Antibody edits against a BadM/Rrf2 family regulator

The target is a BadM/Rrf2 family transcriptional regulator from the Terrabacteria group.

Target sequence, whose residues carry no prefix below: MSYSLAYYQGIGVVILTAVKVERGIYDYVPSRQISEMLAIPLPTTVKILQTLNRAGILETKEGSKGGVRLAKHPDEITLLDVFTAIEADRPLFRMEYPSDLTGPIAQEAGRNVTLALHRSEQAMRDSLAAVTISSLYPREPQTEPDQD

Starting antibody Fv, with its heavy chain (HC) and light chain (LC) each numbered sequentially: VH: QVQLVESGGGVVRPGRSLRLSCAASGFDFDIHAMNWVRQAPGKGLEWVAYISTKFGYKYYRDSVKGRFTISRDDSKNTLYLQMNSLRTEDTAVYYCARAALGTDPDKPPSPGLEVWGLGTTVTVSS VL: DIVMTQSPLSLSVTPGEPASISCRSSQSVLDMFGDTYLDWYLQKPGHSPQLLIYLVSNRHSGVPDRFSGSGSGTEYTLKISRVEAEDVGVYYCMQSVLPRRTFGQGTKLEIK

Every structure and binding effect described here is predicted by computation, not measured.

Problem 1. Evaluate the effect of HC P109A on the starting design's predicted affinity.

Solution. Predicted affinity increases greatly, and this mutant becomes the running best. In CDR-H3, proline lies against I25 and Y26, whereas alanine keeps only Y26. Nearby, HC P105 gains contact with P30 and a backbone hydrogen bond to Q33. Removing the rigid ring may let the loop settle more favorably.

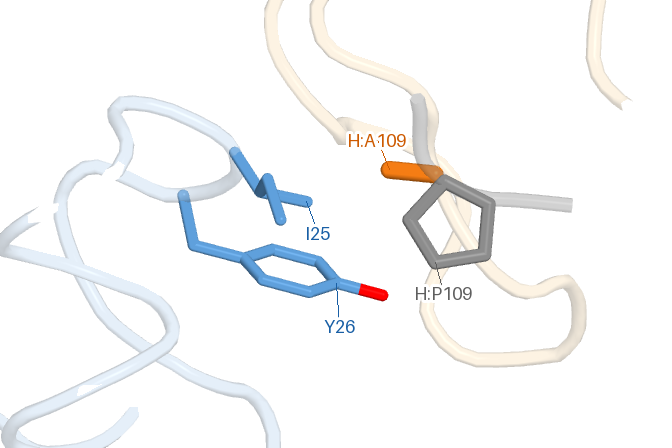
HC P109A beside I25 and Y26, with the old side chain gray, the new one orange and target residues blue. Dashes in these pictures mark polar contacts in a single prediction; only those that persist from model to model count as bonds in the text.

Problem 2. Is the interaction likely to be reinforced by HC Y57R, K58Y and A109Y?

Solution. No, it is predicted to be severely undermined. Beforehand, HC Y57 in CDR-H2 contacts E22, H73 and Q142, the HC K58 backbone bonds to Q142, and HC A109 meets Y26. The mutant cannot be placed reliably on the target, so contacts cannot identify the responsible edit.

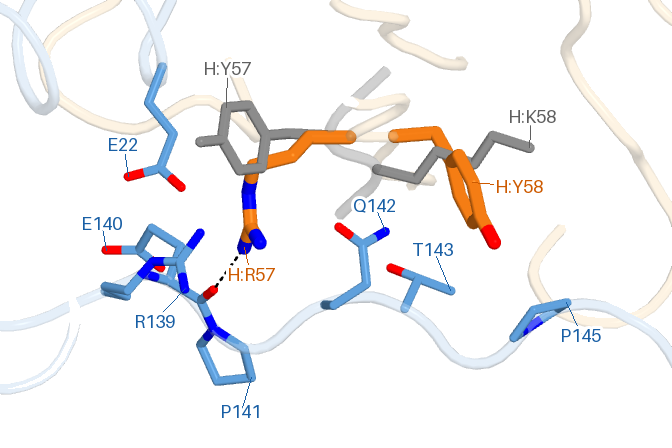
HC Y57R and K58Y, with E22 and the target loop around Q142.

Problem 3. Does pairing HC K54H with LC D35E improve or worsen binding?

Solution. It improves predicted binding, and both edits carry forward. The CDR-H2 lysine forms a salt bridge with E59 but sits near positive R69. Histidine rests against V21 and R69 and hydrogen-bonds to the L70 backbone. In CDR-L1, glutamate loses aspartate's salt bridge to K20. Relief of repulsion near R69 may outweigh the lost bridges, though neither edit is tested alone.

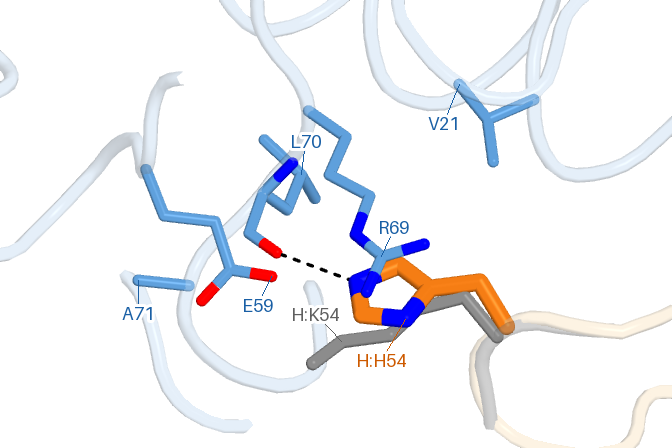
HC K54H, with V21, E59, R69 and L70.

Problem 4. Can the HC K107L mutant out-bind the running best?

Solution. No, the prediction is a tie, and the edit is dropped. This CDR-H3 lysine only grazes Q33, and leucine only grazes Y26 and Q33. The position seems too peripheral for the swap to matter.

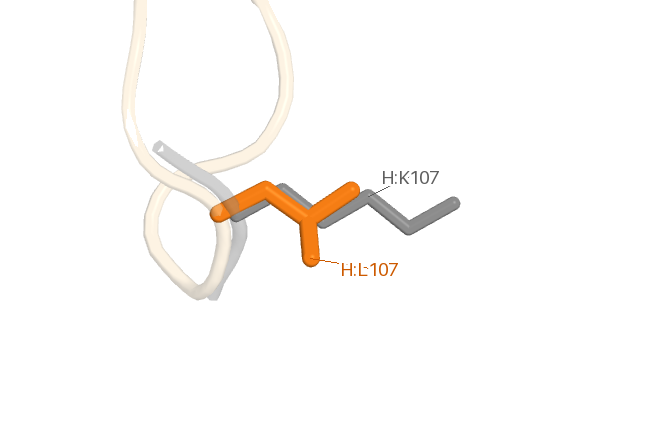
HC K107L, with no target residue close enough to draw.

Problem 5. Do LC E35R and R100Y make the antibody bind better?

Solution. No, predicted binding stays about the same, and neither is kept. LC R35 replaces a faint K20 contact with a hydrogen bond to Q33, a salt bridge to E36 and packing against M37. In CDR-L3, LC Y100 still touches E140 but loses arginine's salt bridge. Gain and loss may cancel.

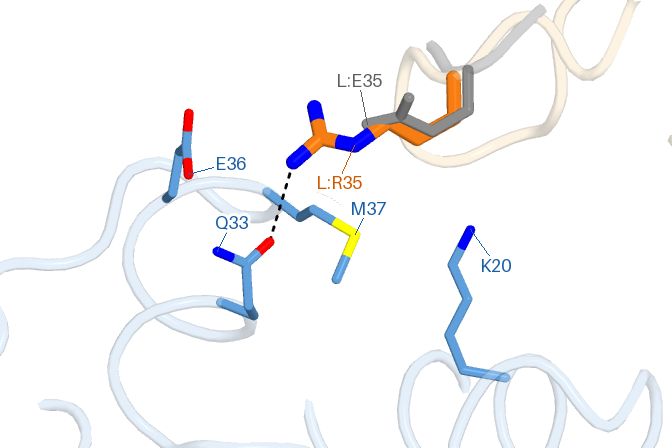
LC E35R, with K20, Q33, E36 and M37.

Problem 6. Evaluate the effect of HC H54K with LC Y37F and P99F on affinity.

Solution. Computed affinity decreases. Lysine regains the E59 bridge, but faces R69's charge again and loses the V21 and L70 contacts. Lacking a hydroxyl, LC F37 in CDR-L1 keeps I25 but cannot hydrogen-bond to K20. LC F99 in CDR-L3 adds E22 and E140 to proline's R23 contact. The result fits lysine being unfavorable here, without isolating it.

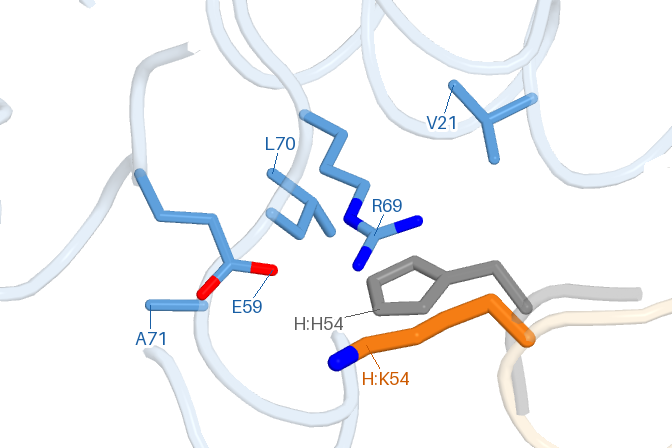
HC H54K, with V21, E59, R69 and L70.

Problem 7. Are HC H54L, Y57F and K58T likely to reinforce the interaction?

Solution. No, it is predicted to be left as is, so the running best stands. Leucine keeps V21 and R69 without the L70 bond, phenylalanine keeps E22 and H73 while trading Q142 for P74, and threonine loses the backbone bond to Q142. Preserved packing may matter more in CDR-H2 than these particular bonds.

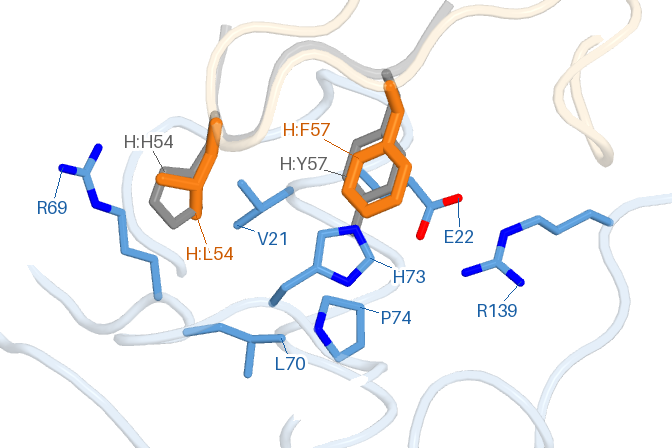
HC Y57F and H54L, with V21, E22, R69, H73 and P74.

Problem 8. Does HC I31K improve or worsen binding?

Solution. Neither; the prediction looks neutral, and isoleucine stays. Both side chains lie against D27 from CDR-H1. Lysine forms no salt bridge there and approaches positive K61, which may offset any attraction.

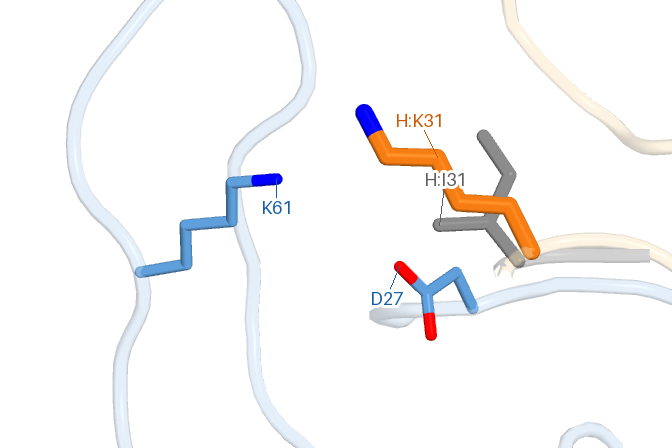
HC I31K, with D27 and K61.

Problem 9. Can the mutant with HC A33S, Y50K and H54W out-bind the running best?

Solution. No, it is predicted to fall far short. HC Y50 in CDR-H2 leans on R23 and hydrogen-bonds to the backbone of E22, R23 and G24, while lysine retains only the R23 bond. Tryptophan keeps R69 but loses V21 and L70, and the CDR-H1 serine, like alanine, hardly reaches the target. The antibody also shifts. Lost anchoring in CDR-H2 is a plausible cause, though the edits cannot be separated.

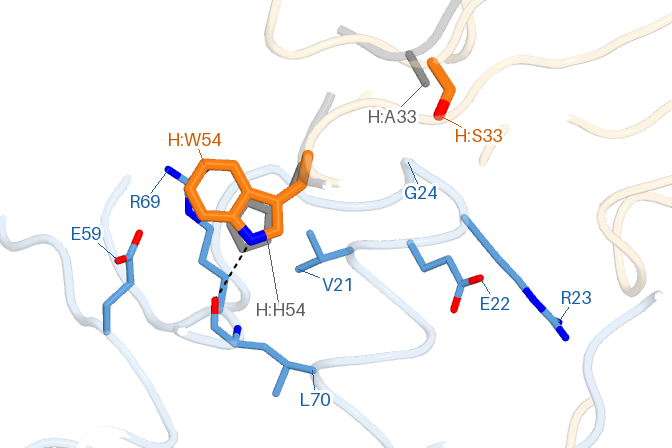
HC H54W and A33S, with V21 through G24, R69 and L70.

Problem 10. Do HC I31L and F55Y make the antibody bind better?

Solution. No, modelled binding is worse. Leucine loosens the D27 contact. HC F55 in CDR-H2 nestles against L70, K72, H73 and P74, whereas tyrosine keeps only H73 and P74, and HC H54 loses its L70 bond. The added hydroxyl may fit this patch poorly, although leucine could contribute.

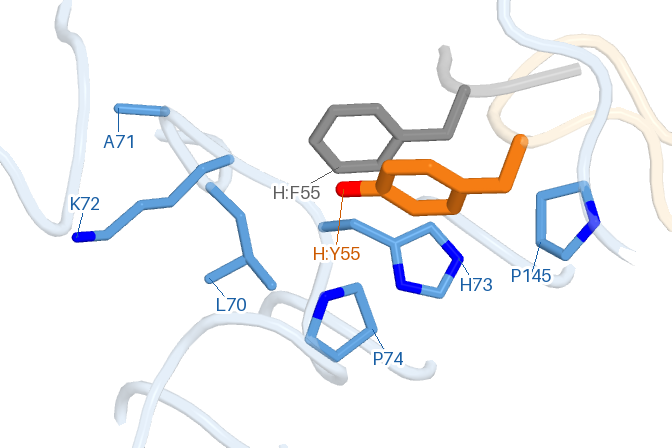
HC F55Y, with L70 through P74.

Problem 11. Evaluate the effect of HC Y59P and L101K on affinity.

Solution. There is no discernible effect on predicted affinity, and neither is kept. Proline in CDR-H2 gives up hydrogen bonds to E22 and Q142, retaining only the E140 contact. Lysine in CDR-H3 replaces leucine's packing against Y26 and D27 with glancing contacts. New contacts from HC S52 to E22 and from HC Y57 to R139 and E140 may compensate.

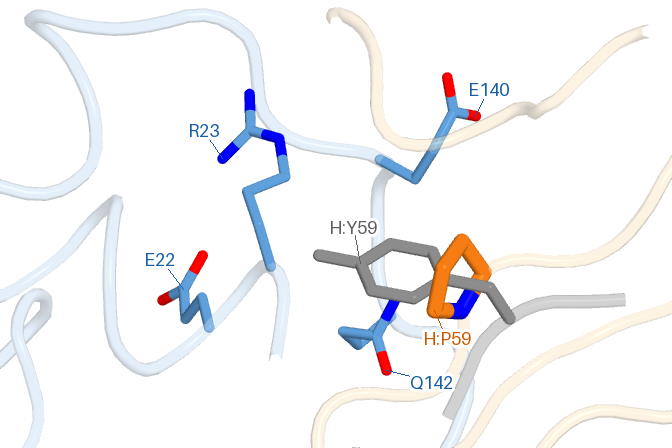
HC Y59P, with E22, R23, E140 and Q142.

Problem 12. Is the interaction likely to be reinforced by HC Y57L and A109M?

Solution. No, it is expected to be undermined. Leucine keeps E22 but loses H73 and Q142, and methionine merely brushes I25 and Y26, where alanine sits against Y26. With earlier mutants, this suggests a preference for a ring at HC 57, a small residue at HC 109, or both.

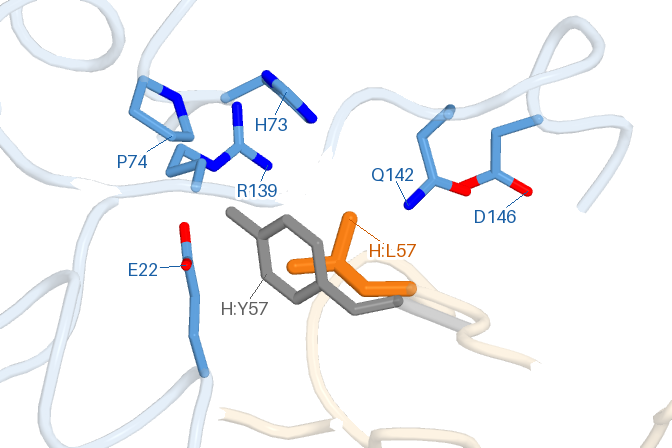
HC Y57L, with E22, H73 and Q142.

Problem 13. Does HC K58R improve or worsen binding?

Solution. Neither; computed binding is similar, and lysine stays. The bond to Q142 survives, as it uses the antibody's backbone. Arginine adds a salt bridge to D146, but a pairing so near the target's end may be too mobile to help.

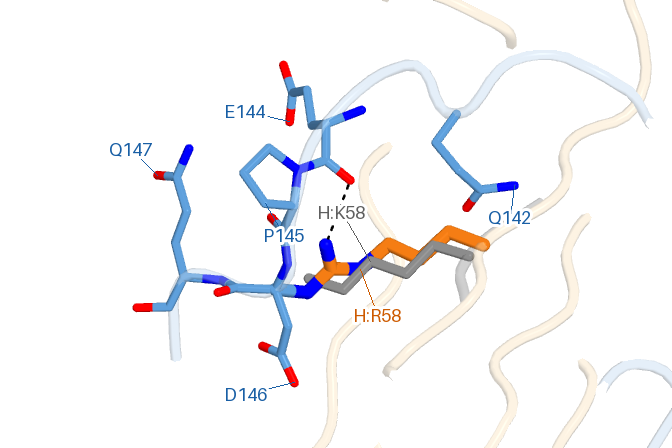
HC K58R, with Q142 and D146.

Problem 14. Can the mutant with HC G56T, HC A99Q and LC L98Y out-bind the running best?

Solution. Yes, it is predicted to, and all three edits carry forward. None of the old residues touches the target steadily, nor does the new CDR-H2 threonine. Glutamine in CDR-H3 hydrogen-bonds to the R23 backbone. Tyrosine in CDR-L3 lies along P138 through P141 and bonds to R23 through its own backbone. Longer side chains may engage more surface, but no single edit can take the credit.

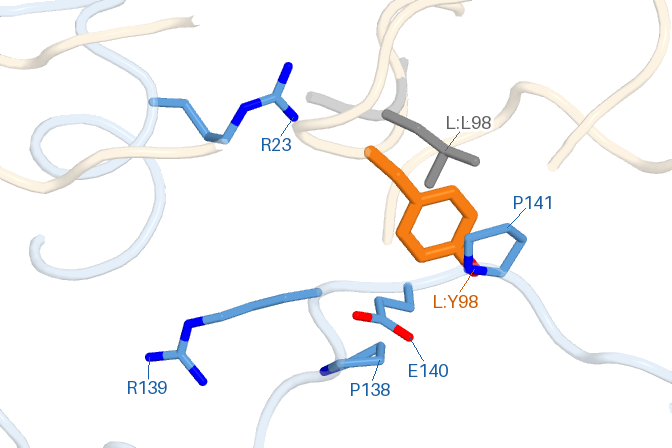
LC L98Y, with R23 and P138 through P141.

Problem 15. Does HC Y59I make the antibody bind better?

Solution. No, predicted binding stays about the same, and tyrosine remains. Isoleucine loses the hydrogen bonds to E22 and R139 and rests against E140. HC Y57 again picks up R139 and E140, which may explain this position's tolerance.

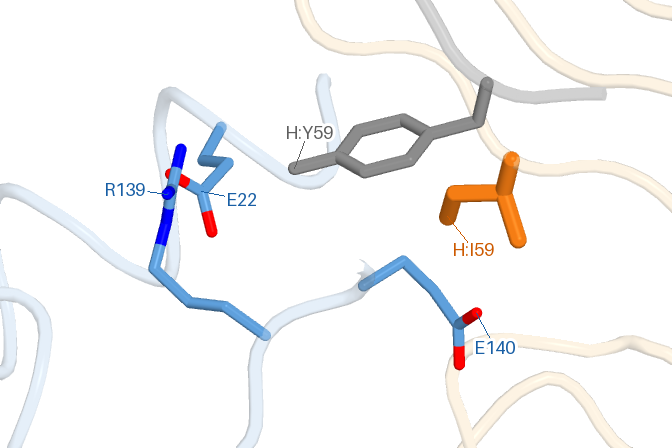
HC Y59I, with E22, R139 and E140.

Problem 16. Evaluate the effect of HC F55I, HC A100F and LC V97Y on affinity.

Solution. Predicted affinity decreases sharply. Isoleucine retains K72 and H73 but loses L70 and P74. HC 100 in CDR-H3 still only skims G24 and I25, and LC 97 in CDR-L3 keeps its backbone bond to R23. Elsewhere, HC Y50 loses its packing against R23. The missing ring or the added bulk may be responsible, though the contacts do not fully explain so large a drop.

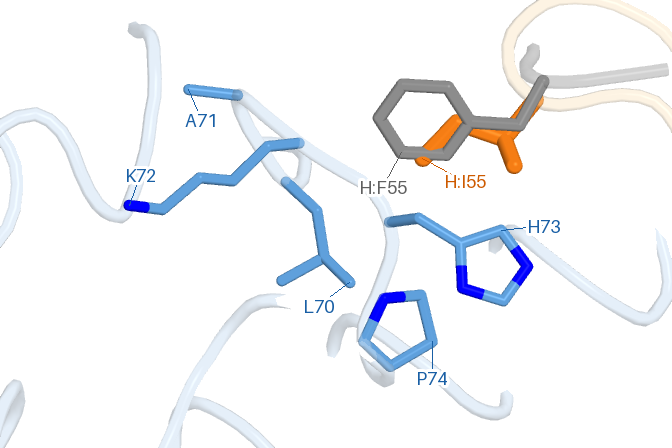
HC F55I, with L70 through P74.

Problem 17. Are LC Y37F and Y98L likely to reinforce the interaction?

Solution. No, it is predicted to be left as is, and neither is kept. Phenylalanine retains I25 but loses the K20 bond, while leucine releases P138 through P141 and scarcely reaches R23. New bonds from HC K58 to Q142 and from HC Q99 to G24 may compensate. LC Y98 therefore seems inessential to the earlier gain.

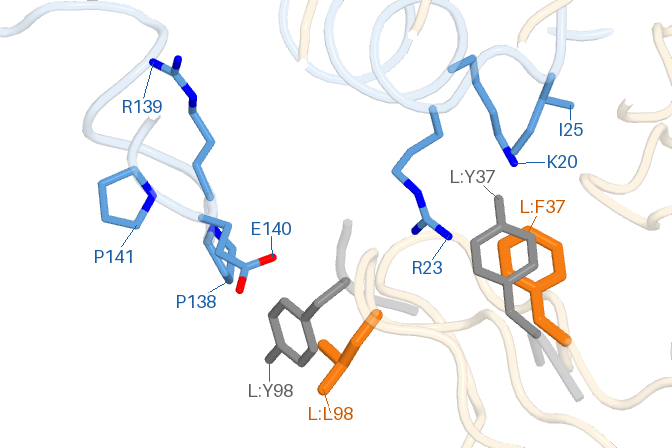
LC Y98L and Y37F, with K20, R23, I25 and P138 through P141.

The best design overall is mutant 14, predicted to bind far better than the start. It carries HC K54H, G56T, A99Q and P109A, with LC D35E and L98Y.

Final sequence: VH: QVQLVESGGGVVRPGRSLRLSCAASGFDFDIHAMNWVRQAPGKGLEWVAYISTHFTYKYYRDSVKGRFTISRDDSKNTLYLQMNSLRTEDTAVYYCARQALGTDPDKPASPGLEVWGLGTTVTVSS VL: DIVMTQSPLSLSVTPGEPASISCRSSQSVLDMFGETYLDWYLQKPGHSPQLLIYLVSNRHSGVPDRFSGSGSGTEYTLKISRVEAEDVGVYYCMQSVYPRRTFGQGTKLEIK

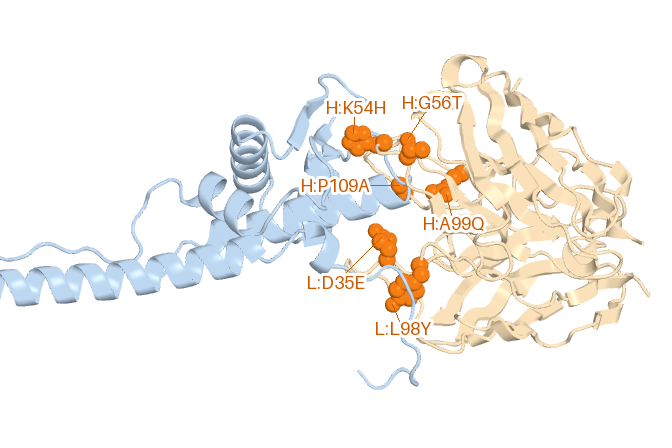
The final complex, with the target pale blue, the antibody pale orange and side chains that differ from the start as orange spheres.

The predictions favor a binder that offers hydrogen bonds to the target backbone from E22 to G24, as HC Y50 and Q99 do. They favor phenylalanine at HC 55 against L70 and K72 through P74, an aromatic ring at HC 57 beside E22 and H73, and a medium-sized neutral residue, histidine or leucine, at HC 54 beside R69. Alanine at HC 109, against Y26, has the clearest support, since the other preferences come from combined edits. LC D31 pairs with K20, and LC F33 covers hydrophobic I15, L16, V19 and L38, though neither is varied.

Changes at HC 59 and 107 appear tolerated, and extra peripheral salt bridges bring no predicted gain. The predictions caution against lysine at HC 50, lysine or tryptophan at HC 54, tyrosine or isoleucine at HC 55, losing the ring at HC 57, and bulky residues at HC 100, HC 109 or LC 97.